# Mutating a nanobody against a DUF2442 domain

An aspartate sits on a loop near the N terminus of the target, a DUF2442 domain-containing protein from Geobacteraceae. It borders strands lined with serine, threonine and small hydrophobic residues.

Target: MYWDVISATVTNHLEFSVTFADGLSGRVKLLPTHLHGVFAPLGDPDMFNRLQVSDGFVSWPGNIDLAPDAMYEAIRRDGEWLLD

Starting nanobody: QVQLQESGGGLVQAGGSLRLSCAASGQTSGIDFMGWFRQAPGKEREFVALIDLGSGRTYYADSVQGRFTISRDNAETTVYLQMNSLKPEDTAVYYCAAIDLENLDLDNPFQYWGQGTQVTVSS

Computed backbone of the complex, before any changes:
């Protein structure tokens, strides 16, 4: 799909940039308030830095992932996706 | 450092087929993705298809899904766009484009562009 992620790069702790198949790009920031449940391990920079792109979406070890279509729409609309 | 050359455009009747080719030359070993965009008169350039040259994974715009197929020739850094069931709304200049992830520019992720080839679909 055109909203599949093709590249993602950590830019700061809890922040990464992303590029989609159609060339849209933007920034994703995870606020500390988002770090609960399955996302709690991402508070460790060593874990966060293991960001990978798999099958059109971003993920971390432990089956921690983000929906690429929601990410695409937020970036298309706002230029970034802020997760709180 | 990379040149892209499209070929295969032309005039075709609705329901017909065309195959576009894009050959990359120069420092092509660093190219990670190749794909196609198109621009109709008075419209903004739009995404058509992309292929990951490493994995072979393909990506399509909704408007062409199931009708167009992107493929590659790994030996020559060449990609093809097989366009089937063509419609008048597919009429556009088709551009080849490429991404080098080592030199990714988030403002312009597609760093390399061809000059375009005209596709005209008559009713």
């Amino acid at each position: 799909m055109y909203w599949d992620v093709i590249s993602a790069t950590v830019t700061n702790h809890l922040e990464f940039s992303v590029t989609f198949a159609d060339g849209l790009s933007g920034r994703v920031k995870l606020l500390p308030t988002h770090l609960h449940g399955v996302f709690a391990p991402l508070g460790d920079p060593d874990m966060f830095n293991r960001l990978q792109v798999s099958d059109g979406f971003v993920s971390w070890p432990g089956n921690i992932d983000l929906a690429p279509d929601a990410m695409y729409e937020a970036i298309r609309r706002d230029g970034e996706w802020l997760l709180d | 450092q990379v040149q892209l050359q499209e070929s295969g455009g032309g005039l075709v009747q609705a329901g017909g087929s065309l195959r576009l080719s894009c050959a990359a030359s120069g420092q092509t070993s660093g190219i990670d993705f190749m794909g196609w965009f198109r621009q109709a008169p008075g419209k903004e350039r739009e995404f058509v298809a992309l292929i990951d040259l490493g994995s072979g994974r393909t990506y399509y715009a909704d408007s062409v899904q199931g009708r167009f197929t992107i493929s590659r020739d790994n030996a020559e850094t060449t990609v093809y766009l097989q366009m089937n069931s063509l419609k008048p709304e597919d009429t556009a200049v088709y551009y080849c484009a490429a991404i080098d992830l080592e030199n990714l520019d988030l403002d312009n992720p597609f760093q390399y562009w061809g000059q375009g080839t005209q596709v005209t679909v008559s009713s």

All structures and binding outcomes here are computed, and none is measured. Numbering is sequential along each chain and follows no antibody scheme.

At the start, the binder's framework and CDR2 meet the target around Tyr2, Asp4 and Ala21. CDR1 touches target Ile6, and CDR3 lies against the strands. Each candidate is made from the incumbent, the best design so far, and compared with it.

## L50M

Binder Leu50, in CDR2, rests against target Ile6 and Ala21. With L50M, the complex is predicted to be far looser than with the incumbent. No reliable pose emerges. Methionine is also hydrophobic, so the problem may be its longer, unbranched shape.

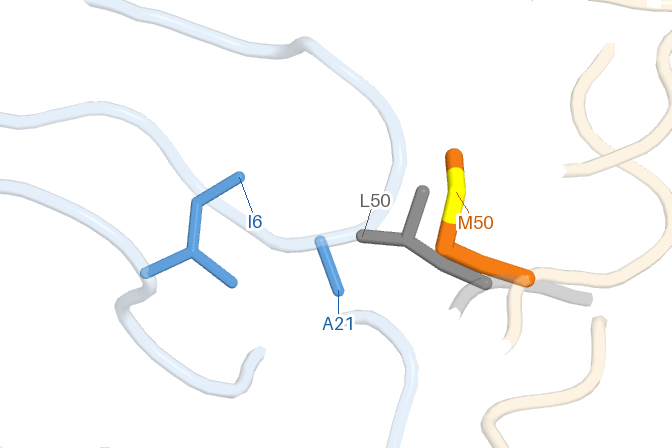
L50M beside target Ile6 and Ala21, with the old side chain gray, the new one orange and target residues blue. In every panel, a dashed line is a polar contact in that particular model; a bond that most other predictions lack is treated as absent in the text.

## L106H

Binder Leu106, in CDR3, lies against target Ser17 and Ser25, and its backbone hydrogen-bonds to Ser25. L106H gives a better predicted binder and is carried forward.

Histidine keeps the backbone bond, packs against target Ser7, Ala8, Ser17 and Val18, and hydrogen-bonds to Thr9 and Thr19. A flat ring with polar nitrogens probably suits this hydroxyl-rich surface better than leucine does. The gain comes despite losses elsewhere: binder Leu50 and Tyr59 leave target Ile6, and binder Arg57 loses its hydrogen bond to the backbone of target Asp55.

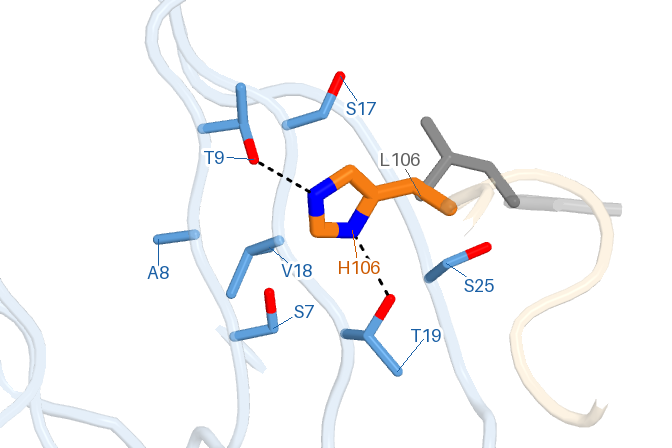
L106H among target Ser7, Thr9, Ser17, Thr19 and Ser25.

## P109F

Binder Pro109, in CDR3, sits against target Thr19 and Gly23. The P109F variant is modelled to bind far less tightly than the incumbent, and its placement is uncertain. Phenylalanine may be too bulky here, or the loop may need proline's rigidity.

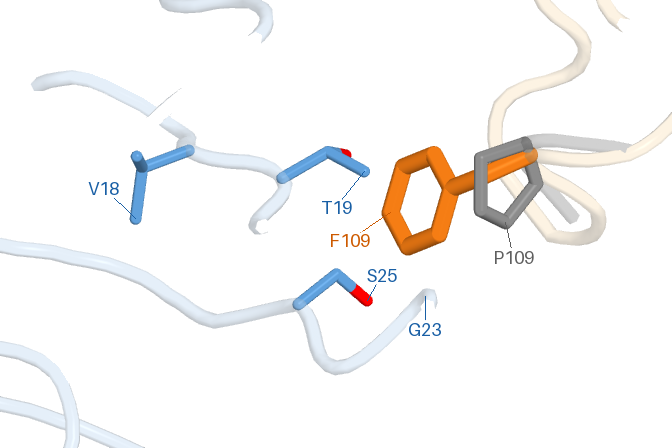
P109F laid onto the earlier pose, near target Thr19 and Gly23.

## I99W

Binder Ile99, in CDR3, only grazes target Ile6. Predicted binding after I99W is much worse than the incumbent's. The model finds no dependable complex. A light contact need not mean spare room, and the indole may crowd the target or the binder's own loops.

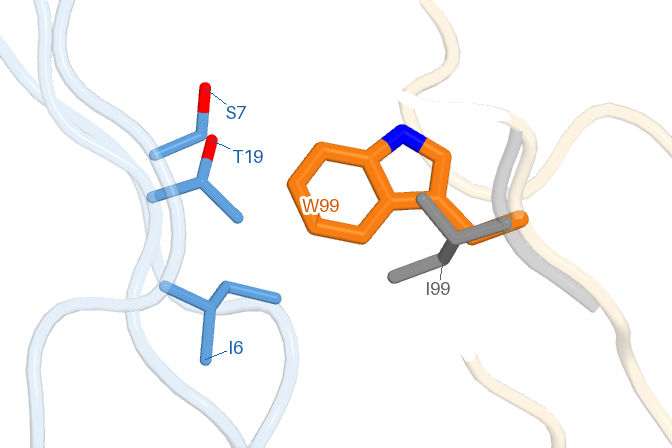
I99W laid onto the earlier pose, near target Ile6, Ser7 and Thr19.

## L104I + D107H

In the binder's CDR3, Leu104 packs against target Ser7, while Asp107 brushes target Ser25. The complex bearing L104I + D107H is predicted to be tighter, and this candidate becomes the incumbent.

Ile104 only skims target Ser7 and Thr19, and His107 makes no lasting contact, so the contacts do not explain the gain. A change in loop shape or the loss of a negative charge could contribute, but neither mutation can be credited alone.

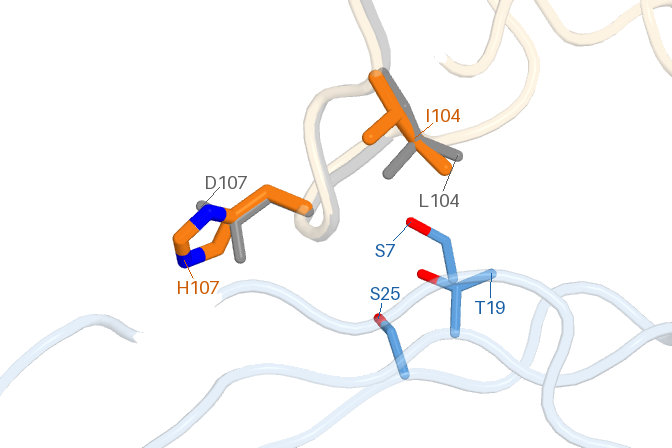
L104I + D107H near target Ser7, Thr19 and Ser25.

## F33V + R57Y

Binder Phe33, in CDR1, leans on target Ile6, and Arg57, in CDR2, forms a salt bridge with target Asp4. F33V + R57Y yields a far poorer predicted binder, without a credible pose. The pair shrinks a hydrophobic contact and removes a complementary charge, and either could be responsible.

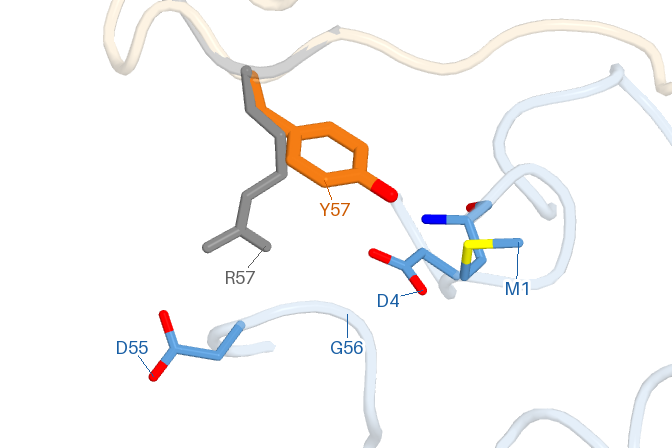
R57Y laid onto the earlier pose, near target Asp4 and Asp55.

## F110L

Binder Phe110, in CDR3, makes only glancing contact with target Ala21 and Gly23. The F110L variant is expected to bind much less tightly than the incumbent. It has no convincing pose, a result those light contacts hardly explain. The ring may support CDR3 from within the binder.

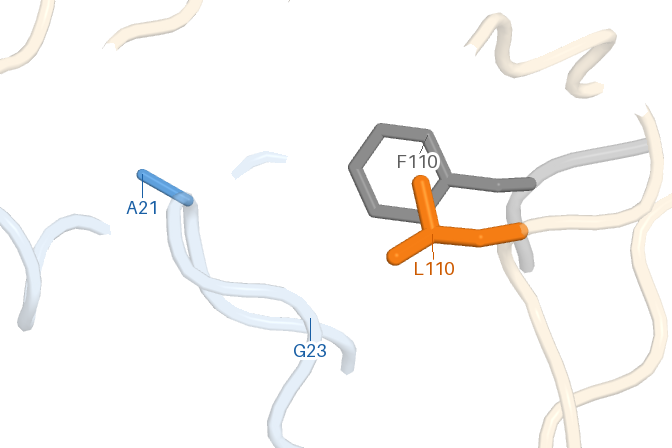
F110L near target Ala21 and Gly23.

## L50W

In the incumbent, binder Leu50 packs against target Ala21. Computed binding after L50W is far worse, and the binder cannot be placed with confidence. Together with the methionine result, this suggests a snug space that accepts little beyond leucine's shape.

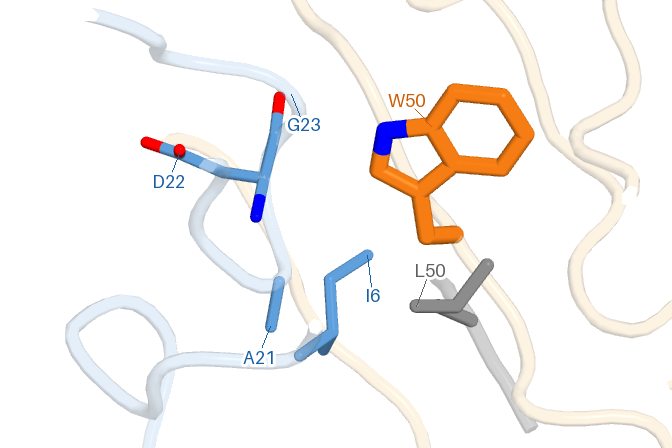
L50W near target Ile6, Ala21 and Asp22.

## R57E

Binder Arg57 pairs its positive charge with target Asp4. With R57E, the predicted complex is far looser than with the incumbent. No trustworthy pose remains. Glutamate cannot form the salt bridge and is probably repelled by both Asp4 and the target's nearby Asp55.

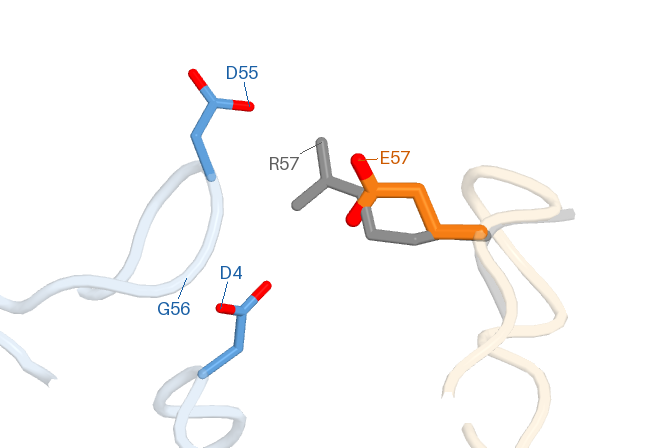
R57E laid onto the earlier pose, facing target Asp4 and Asp55.

## Y59N

Binder Tyr59, in CDR2, lies across target Met1, Asp4 and Ala21. Y59N makes a poorer predicted binder than the incumbent, though the drop is less severe than the earlier ones.

Asparagine still touches Met1 and Ala21, and it hydrogen-bonds to Asp4 and the Met1 backbone. Binder Leu50 also regains target Ile6. These additions apparently do not make up for the broad aromatic surface of tyrosine.

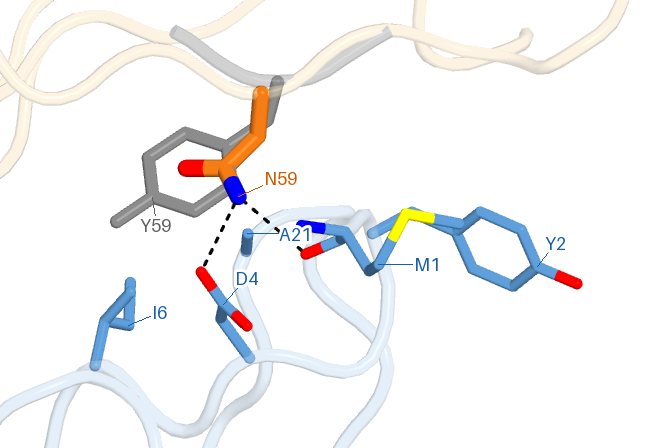
Y59N beside target Met1, Asp4 and Ala21.

## I104M + H106L

Binder Ile104 skims target Ser7 and Thr19, while His106 nestles into the strands and hydrogen-bonds to target Thr9 and Thr19. The I104M + H106L variant is predicted to bind far less tightly than the incumbent.

Met104 packs against Thr19, and Leu106 returns to its original contacts with target Ser17 and Ser25. Binder Leu50 and Tyr59 recover target Ile6, and Arg57 touches target Asp55. Losing histidine's hydrogen bonds is a plausible cause, given the L106H result, but methionine may share the blame.

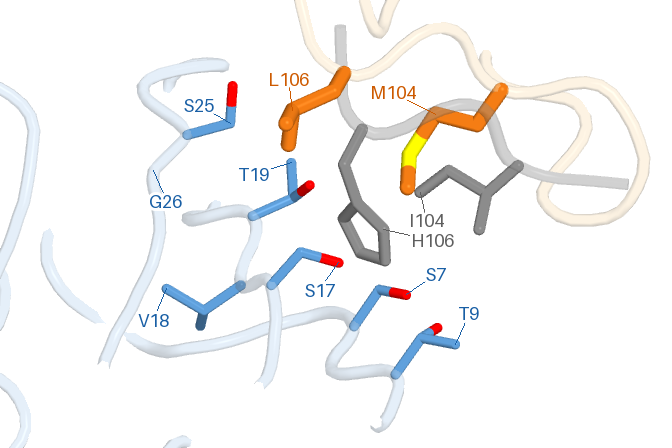
I104M + H106L near target Ser7, Ser17, Thr19 and Ser25.

## H106K

Binder His106 touches target Ser7, Ala8, Ser17 and Val18, and hydrogen-bonds to Thr9, Thr19 and Ser25. Modelled binding after H106K is much worse than the incumbent's.

Lysine retains only the backbone bond to Ser25. Renewed contacts from binder Arg57 to target Asp55 and from binder Tyr59 to target Ile6 do not compensate. A flexible chain with a charged tip seems unable to replace the ring's combination of packing and hydrogen bonding.

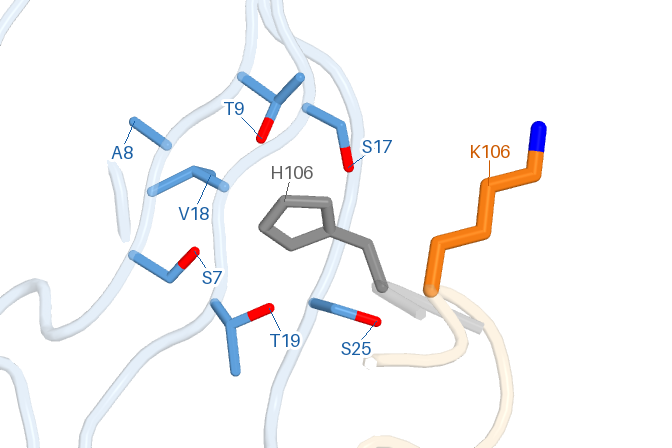
H106K among target Thr9, Ser17, Thr19 and Ser25.

## Y59R + L101Y

Binder Tyr59 covers target Met1, Asp4 and Ala21, and Leu101, in CDR3, lightly meets target Ile6 and Ser7. The complex bearing Y59R + L101Y is expected to be far looser, and its geometry is unresolved. Losing the ring at 59 could hurt, as Y59N suggests, but so could added bulk at 101.

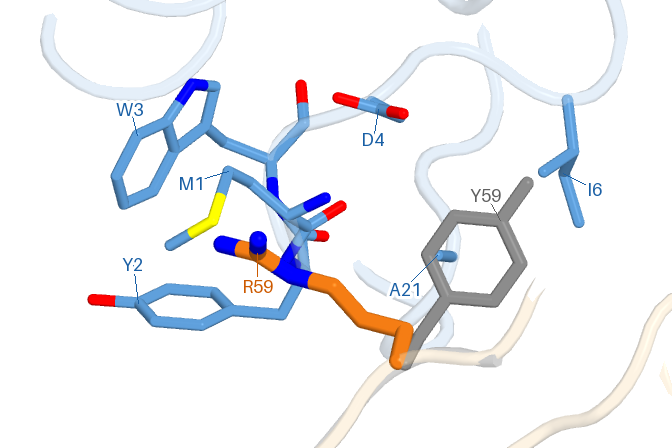
Y59R laid onto the earlier pose, near target Met1, Asp4 and Ala21.

## L50F

Binder Leu50 again starts in contact with target Ala21. L50F gives a much poorer predicted binder than the incumbent.

Phenylalanine only grazes Ala21. Binder Phe47 loses that same alanine, and binder His106 loses target Ala8. The larger ring may push the surfaces apart, which fits the poor results for methionine and tryptophan here.

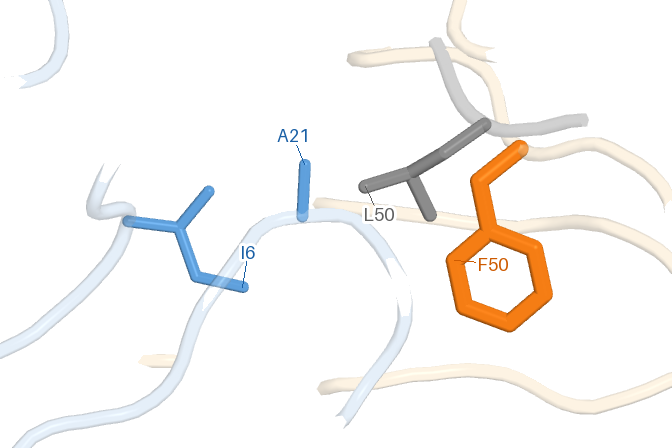
L50F beside target Ile6 and Ala21.

## H106N + P109G

Binder His106 bridges target Thr9 and Thr19, and Pro109 rests on Thr19. The H106N + P109G variant is computed to bind far less tightly than the incumbent, with no settled pose. Asparagine offers less packing surface, and glycine probably loosens the loop. Their effects cannot be separated.

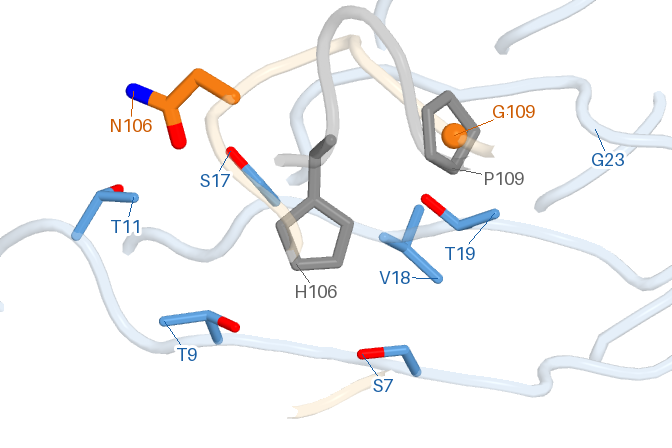
H106N + P109G laid onto the earlier pose, near target Thr9, Ser17 and Thr19.

## R57K + H106E

Binder Arg57 pairs with target Asp4, and His106 holds its network around target Thr9 and Thr19. Predicted binding after R57K + H106E is far worse than the incumbent's.

Lysine preserves the Asp4 salt bridge. Glutamate keeps its contact with target Ser17 and the backbone bond to Ser25, and gains a salt bridge to target Arg27, but both threonine bonds disappear. That loss is a likely contributor, although a cost from lysine cannot be excluded.

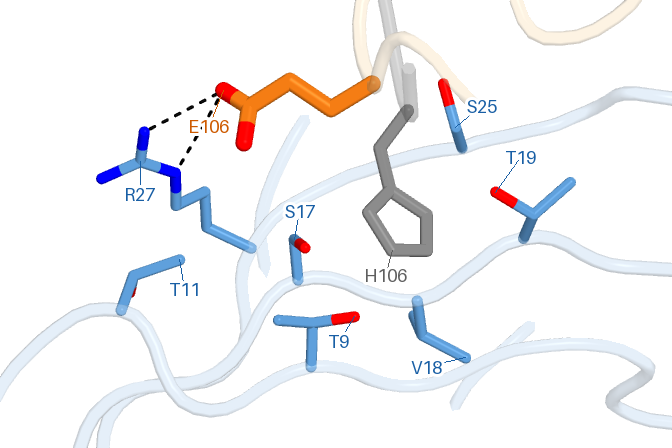
H106E near target Thr9, Ser17, Thr19, Ser25 and Arg27.

## The final design

The best design carries L104I + L106H + D107H, all in CDR3. It is predicted to bind far better than the starting nanobody, and its interface is modelled with confidence.

Final nanobody: QVQLQESGGGLVQAGGSLRLSCAASGQTSGIDFMGWFRQAPGKEREFVALIDLGSGRTYYADSVQGRFTISRDNAETTVYLQMNSLKPEDTAVYYCAAIDLENIDHHNPFQYWGQGTQVTVSS

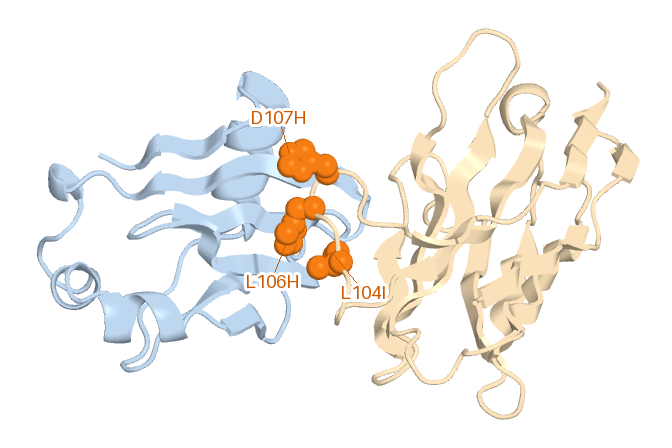
The final complex, with the target pale blue, the binder pale orange and the side chains that differ from the start as orange spheres.

## What this target wants

On the strands, the predictions favor histidine at binder position 106, where one ring can both pack and hydrogen-bond to target Thr9 and Thr19. They also favor Ile104 and His107 as a pair, for reasons the contacts leave open.

Around target Ala21, they favor leucine at binder position 50 over longer or aromatic side chains, and tyrosine at 59 over asparagine. Facing target Asp4, they favor a positive charge at binder position 57, with arginine the best-supported choice. Binder Phe33, Phe47 and Asp62 complete the interface at target Ile6, Ala21 and Asp22, and Tyr2, respectively, but none is tested alone.

In CDR3, the predictions favor keeping Pro109 against target Thr19 and retaining Ile99 and Phe110, despite their light contacts. They disfavor added bulk at binder positions 50, 99 and 109, an acid at 57, and any trade of the histidine at 106 for contacts elsewhere.